Antibody variants against a Streptomyces DUF5133 protein

Our target is a DUF5133 domain-containing protein from Streptomyces, and our binder is an antibody Fv with a heavy chain, HC, and a light chain, LC.

Here is the target: MLMPDTSVITRLIARYRAQEHYVLAAPHDDSARRRFEDTAYTLCVLMCERTARDALLAAETYVGRRIRSAAPAVGEGAASGGR

Here is the starting antibody: VH: EVQLVESGGGLVQPGGSLRLSCAASGFTFSDNSMNWVRQAPGKGLEWVGEIFNKDFSYTTHYAESVKGRFTISRDDSKNSLYLQMNSLKTEDTAVYYCAREGPEFDDDGYYWDPLGPWGQGTTVTVSS VL: DIVMTQTPLSLSVTPGQPASISCKSSQSLLLGDGKTYLNWVLQKPGQSPQRLIYEASNRASGVPDRFSGSGSGTDFTLKISRVEAEDVGVYYCMQSLPHFTFGQGTKLEIK

Here is the predicted structure of the unmutated complex.
Amino acid sequence: MLMPDTSVITRLIARYRAQEHYVLAAPHDDSARRRFEDTAYTLCVLMCERTARDALLAAETYVGRRIRSAAPAVGEGAASGGR
Amino acid sequence: EVQLVESGGGLVQPGGSLRLSCAASGFTFSDNSMNWVRQAPGKGLEWVGEIFNKDFSYTTHYAESVKGRFTISRDDSKNSLYLQMNSLKTEDTAVYYCAREGPEFDDDGYYWDPLGPWGQGTTVTVSS
Amino acid sequence: DIVMTQTPLSLSVTPGQPASISCKSSQSLLLGDGKTYLNWVLQKPGQSPQRLIYEASNRASGVPDRFSGSGSGTDFTLKISRVEAEDVGVYYCMQSLPHFTFGQGTKLEIK
């Protein structure tokens, strides 16, 4: 499967974390829970994983590897031309 | 209540430099991606660039029209977003807005806003 | 970059009448999750932009139900079923994949 741009996956990770935080604080908000589950589904589809936990770990690993391999040496500004 | 306030705009000659600031309040600034968007007089909106948060090593991306001349940075301890503009051109004359990407919660419930809310804007004029 | 093209660029409407704005993208905004990353933004005179529609068809909070979005892939439409005086401003479509680009804008005026 072709991977979408790293910035798309990065935004999905950030969304997942924010939604998870809110759902844990507001466990009776059915709309928020459904939206969180929808984000989890997106990660599962894009990362080809069966569970949200595995999808998130795969996404974080993927983005982390891309950031580390693109980062310049210490003392230079970080410039990322993500695609 | 989420608030974004841009500042630092002004009159500058072509080839000059200017630094814009955006002060954020009412949300956990360090958890959000931030964007700059501009609007030339009588023209439409143009995305300038983005900066991700610390979790993503503050990675930045820029529109082709500003790449190499503009630099986005942030200071999470001050809840502040910055735009350093170098080698300014008359085409850079615009109102500059900051905007965030993140969760919104209101009377209708929770949703995800890909680009908003927006600040009030600060005006940059590049003229001889 | 994904190019966004709006038509018309200007629209003059009698109060109470419908309005329709078209937006086309240079590539599909449908991601593998089945969602469409198309947004509509309104900038009222003298104000900052505000979001109207996200994911092609979902109204942002506080947006009246006379606003509706539709479309998929590359072709999108914003409809206002009954234009009111407060609806004047410039309407932009915006893609959010992977960054952001806007259409040229459609200026809505009351006739």

The site is mostly helical, running along target residues S7 to Y22 and R35 to L46. Target R11 forms salt bridges with HC E50 and HC E101. Numbering is sequential along each chain, and residues without an HC or LC label belong to the target. All structures and binding outcomes here are computed predictions, not measurements.

We begin with HC F105I, in CDR-H3, which is predicted to leave binding about where it is. Isoleucine rests against Y22 as phenylalanine does, suggesting that this contact needs no ring. The salt bridge from LC K35 to D38 disappears, and the starting design remains the current lead.

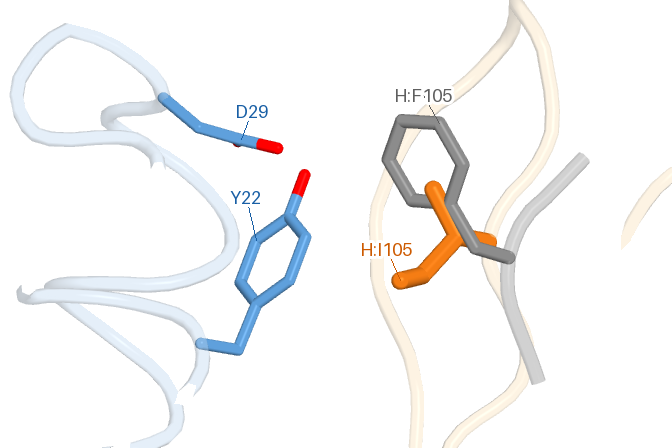
HC F105I near target Y22 and D29, with the old side chain gray, the new one orange and target residues blue. In every panel, a dashed line is a polar contact in that particular model; the text follows the consensus of the predictions, so the two can differ.

With HC F105Y and HC W112Y together, the modelled grip loosens. In the current lead, these CDR-H3 residues touch Y22 and R15, respectively. The variant cannot be placed reliably, so contacts offer no explanation, and we cannot blame either mutation alone.

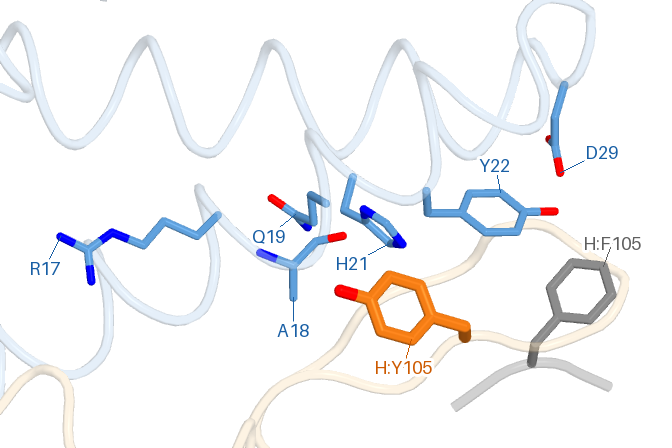
HC F105Y, overlaid on the earlier pose, near target A18, Q19 and Y22.

For predicted binding, HC F105L is of little consequence. The pose shifts, but leucine keeps the contact with Y22. Several hydrophobic shapes seem to serve here, and we keep phenylalanine.

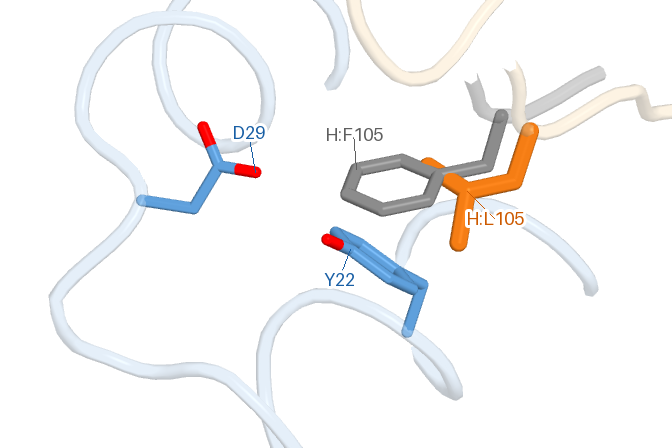
HC F105L near target Y22 and D29.

On the next prediction, HC F52I would make binding weaker. This CDR-H2 phenylalanine lies against S7, T10 and R11, while the isoleucine variant has no dependable pose. A flat ring may cover that stretch of helix better than a shorter, branched side chain.

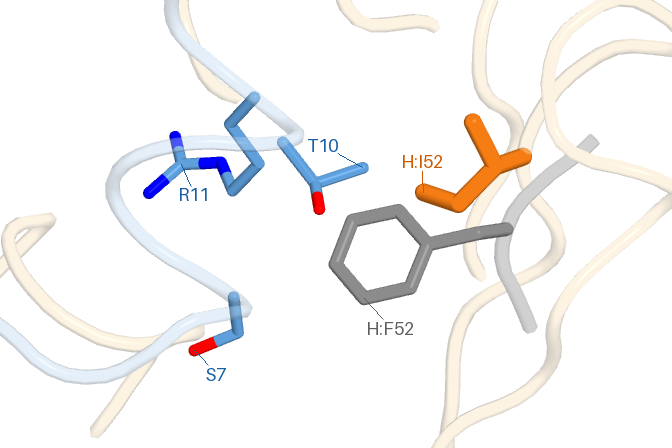
HC F52I near target S7, T10 and R11.

As a variant of the current lead, HC F56Y is predicted to be a far weaker binder. The original ring, also in CDR-H2, sits on T10, I13 and A14. Tyrosine adds only a hydroxyl, which may be hard to accommodate on this largely nonpolar patch, though the variant's pose is too uncertain to confirm that.

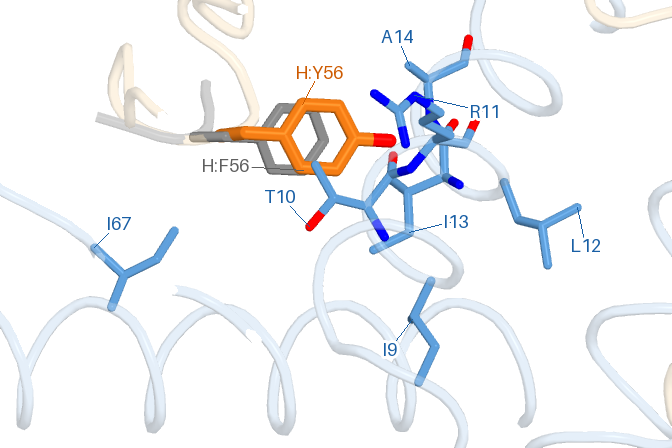
HC F56Y, overlaid on the earlier pose, near target T10, I13 and A14.

In the presence of HC Y110Q, computed binding appears unaffected. The CDR-H3 tyrosine touches Q19, Y22 and A32 and makes a backbone hydrogen bond to R35, whereas glutamine keeps only Y22. LC K35 also loses its bridge to D38. A new salt bridge from HC D106 to R35 and a backbone hydrogen bond from LC P98 to S7 may compensate.

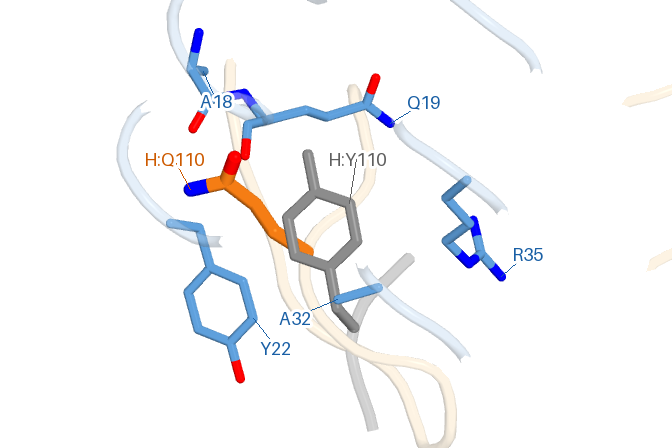
HC Y110Q near target Q19, Y22, A32 and R35.

The pairing of HC W112Y with LC H99W is worth a look, because it sharply impairs predicted binding. Beforehand, HC W112 leans on R15, and LC H99, in CDR-L3, only grazes S7 and R11. Afterwards, no trustworthy pose emerges. Both trials containing HC W112Y fare worse, which casts suspicion on it, but neither isolates it.

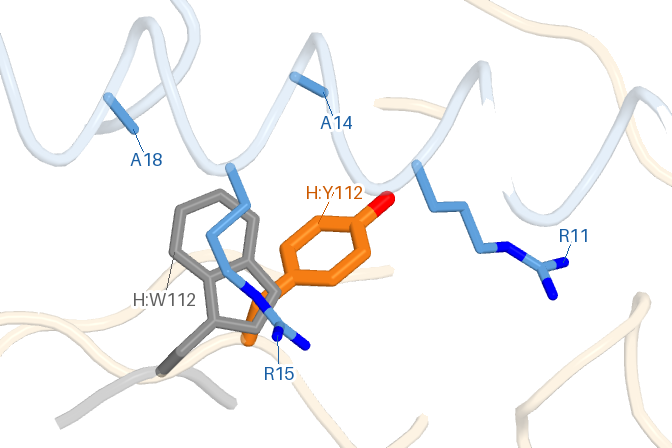
HC W112Y near target R11, A14, R15 and A18.

With HC F52Y and LC D33T, the expected grip loosens greatly. One mutation adds a hydroxyl to the ring over S7, T10 and R11. The other replaces a CDR-L1 aspartate that touches and hydrogen bonds to T42. The new contacts are uncertain, and either change could be responsible.

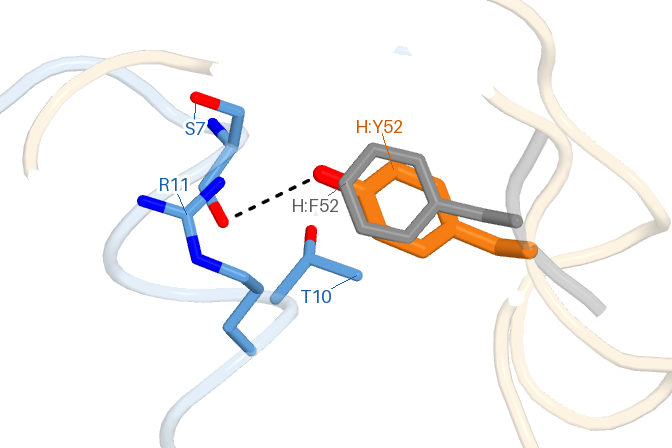
HC F52Y near target S7, T10 and R11.

For modelled binding, HC Y110F is beneficial. Phenylalanine keeps Q19, Y22 and the backbone hydrogen bond to R35, while trading A32 for A18. Since glutamine merely matches tyrosine, a plausible reading is that a wholly nonpolar ring settles best against this helix. This variant replaces the start as the current lead.

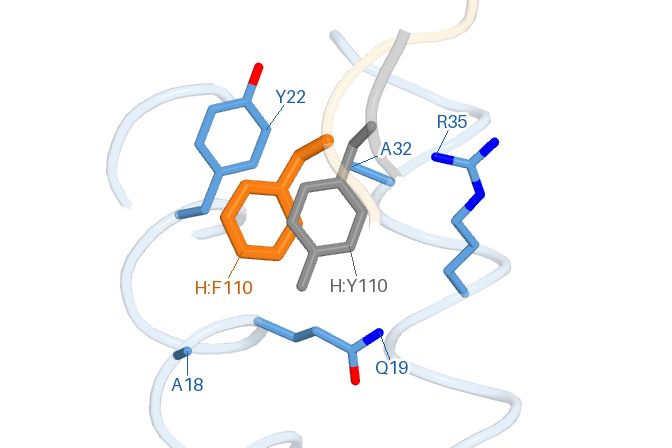
HC Y110F near target A18, Q19, Y22, A32 and R35.

On the next prediction, LC D33H with LC K35N would make binding stronger. These CDR-L1 positions exchange partners. LC H33 leaves T42 to hydrogen bond with D38 and rest against Y41, while LC N35 gives up the lysine's salt bridge to D38 for a hydrogen bond to T42. LC L31 also gains contact with T42, and HC E50 loses a hydrogen bond to S7. The added packing may outweigh the losses, but the credit belongs to the pair, and both join the current lead.

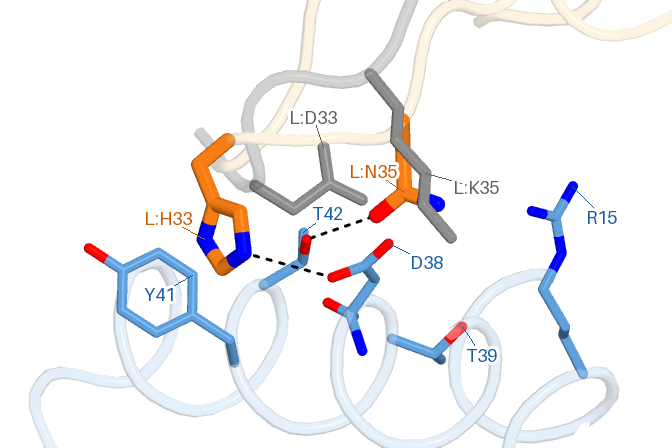
LC D33H and LC K35N near target D38, Y41 and T42, with the old binder overlaid on the new pose.

As a variant of that lead, LC G32V is a weaker binder in the prediction. Glycine hardly reaches T42, whereas valine presses on Y41 and T42. Elsewhere, LC E55 gains a salt bridge to R35 and LC H99 a hydrogen bond to S7. However, LC H33 loses its bond to D38, HC D55 its bridge to R17, and HC Y58 its contact with S80. Perhaps the branched side chain disturbs how the antibody sits.

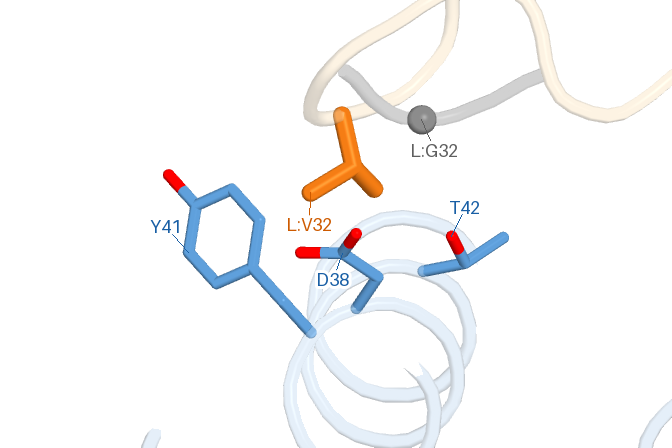
LC G32V near target D38, Y41 and T42.

In the presence of LC N35I, predicted binding appears much the same. Packing against T39 and T42 replaces the hydrogen bond to T42. Meanwhile, LC H33 moves its hydrogen bond from D38 to Y41, and HC Y58 leaves S80. Nonpolar contact apparently can stand in for polar contact here, and we keep asparagine.

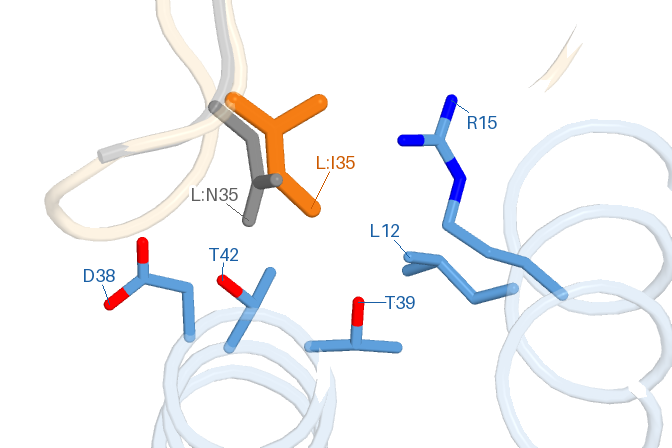
LC N35I near target D38, T39 and T42.

HC S33F is worth a look, because it improves computed binding. This CDR-H1 serine has no consistent contact with the target, but phenylalanine reaches R11 and A14. The ring probably fills unused space beside the alanine's methyl group and the arginine's long side chain. We carry it into the current lead.

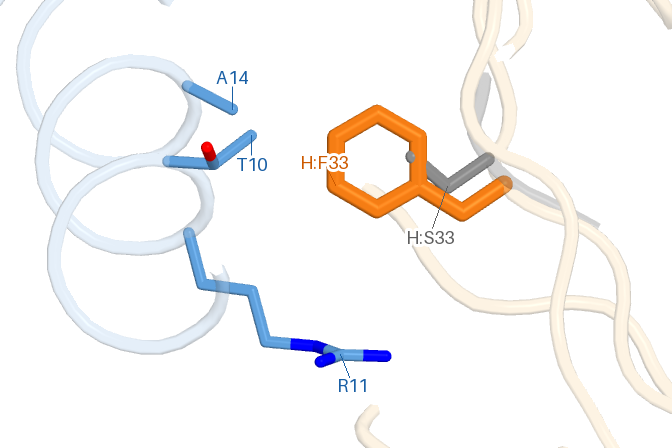
HC S33F near target T10, R11 and A14.

The modelled grip of the LC G32S variant neither tightens nor loosens. Where glycine only brushes Y41 and T42, serine sits against both and hydrogen bonds to T42. As with valine, extra contact brings no gain, though this smaller side chain seems easier to accommodate. Glycine stays.

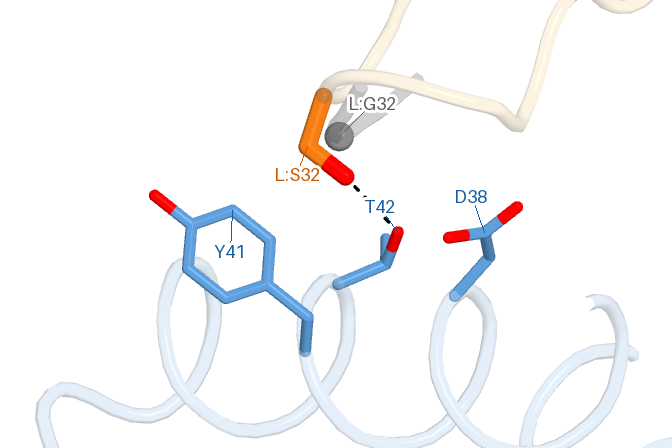
LC G32S near target D38, Y41 and T42.

For predicted binding, HC F56A is harmful. The ring's packing against T10, I13 and A14 gives way to faint contact with T10 and I67, and LC P98 loses contact with D5. Taken with the tyrosine trial, this suggests that the patch needs a side chain both large and nonpolar.

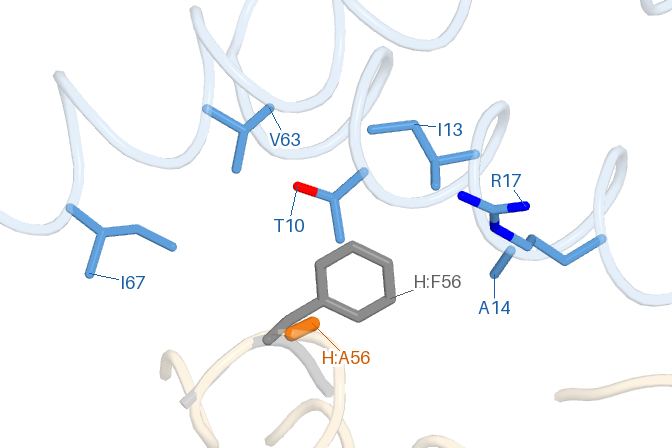
HC F56A near target T10, I13, A14 and I67.

LC P98R, in CDR-L3, would make binding little different on this prediction. Proline rests on D5 and makes backbone hydrogen bonds to S7 and R11. Arginine loses those bonds and merely skims D5 and V8, forming no salt bridge. The contacts do not explain why this costs so little, and the current lead stands.

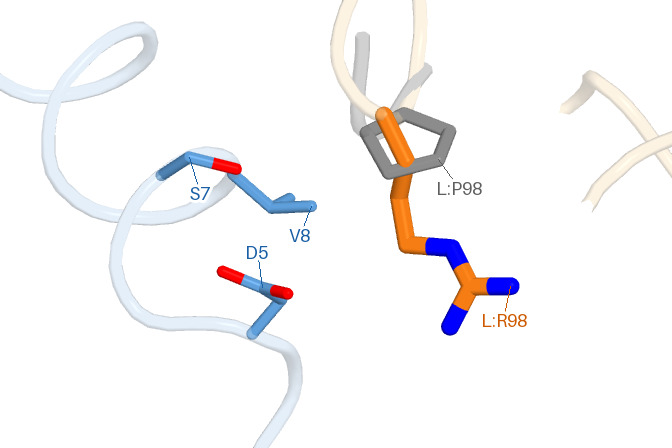
LC P98R near target D5, S7 and V8.

As a variant of the current lead, LC P98W is expected to bind about equally well. Tryptophan covers D5 and V8 but lacks proline's backbone hydrogen bonds, and LC L97 loses its contact with V8. Gains and losses may cancel, and we keep proline.

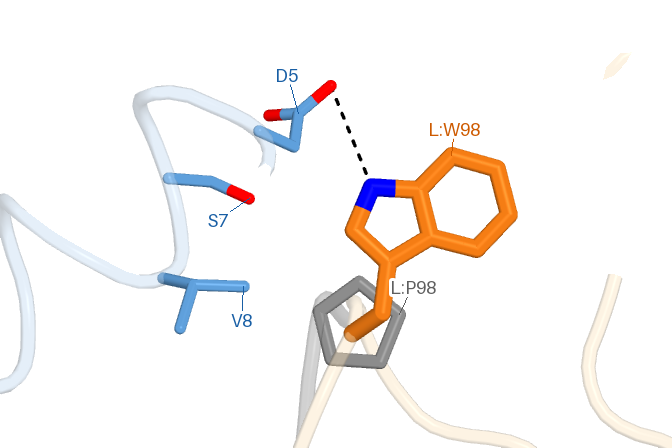
LC P98W near target D5, S7 and V8.

The best design overall carries HC S33F, HC Y110F, LC D33H and LC K35N. Its predicted binding is far better than that of the start, and its interface is modelled with confidence.

Here is its sequence: VH: EVQLVESGGGLVQPGGSLRLSCAASGFTFSDNFMNWVRQAPGKGLEWVGEIFNKDFSYTTHYAESVKGRFTISRDDSKNSLYLQMNSLKTEDTAVYYCAREGPEFDDDGFYWDPLGPWGQGTTVTVSS VL: DIVMTQTPLSLSVTPGQPASISCKSSQSLLLGHGNTYLNWVLQKPGQSPQRLIYEASNRASGVPDRFSGSGSGTDFTLKISRVEAEDVGVYYCMQSLPHFTFGQGTKLEIK

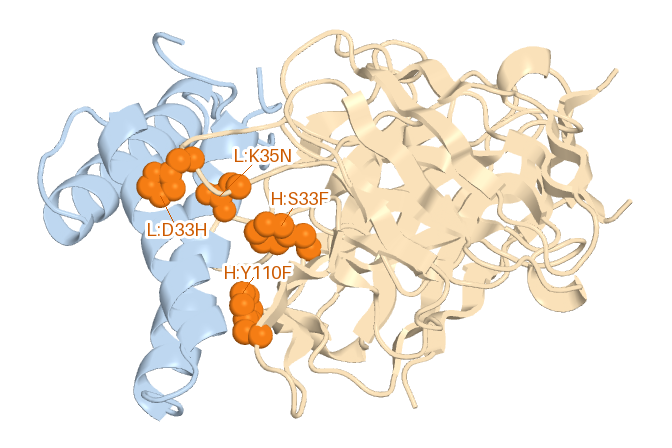
The whole final complex, with the target pale blue, the binder pale orange and side chains that differ from the start as orange spheres.

So what does this target want? Around R11, the predictions favor an interface with acidic partners at HC E50 and HC E101, and rings at HC F33, HC F52 and LC F100, although the acids and LC F100 are never varied. They favor phenylalanine at HC 56, against T10, I13 and A14, and at HC 110, against A18, Q19 and Y22. Facing D38, Y41 and T42, they favor LC H33 paired with asparagine or isoleucine at LC 35, and a small residue at LC 32. There is latitude at LC 98, and among hydrophobic side chains at HC 105.

The predictions argue against tyrosine or alanine at HC 56, isoleucine at HC 52 and valine at LC 32. More tentatively, since the evidence comes only from paired mutations, they favor keeping the broad ring of HC W112 against R15.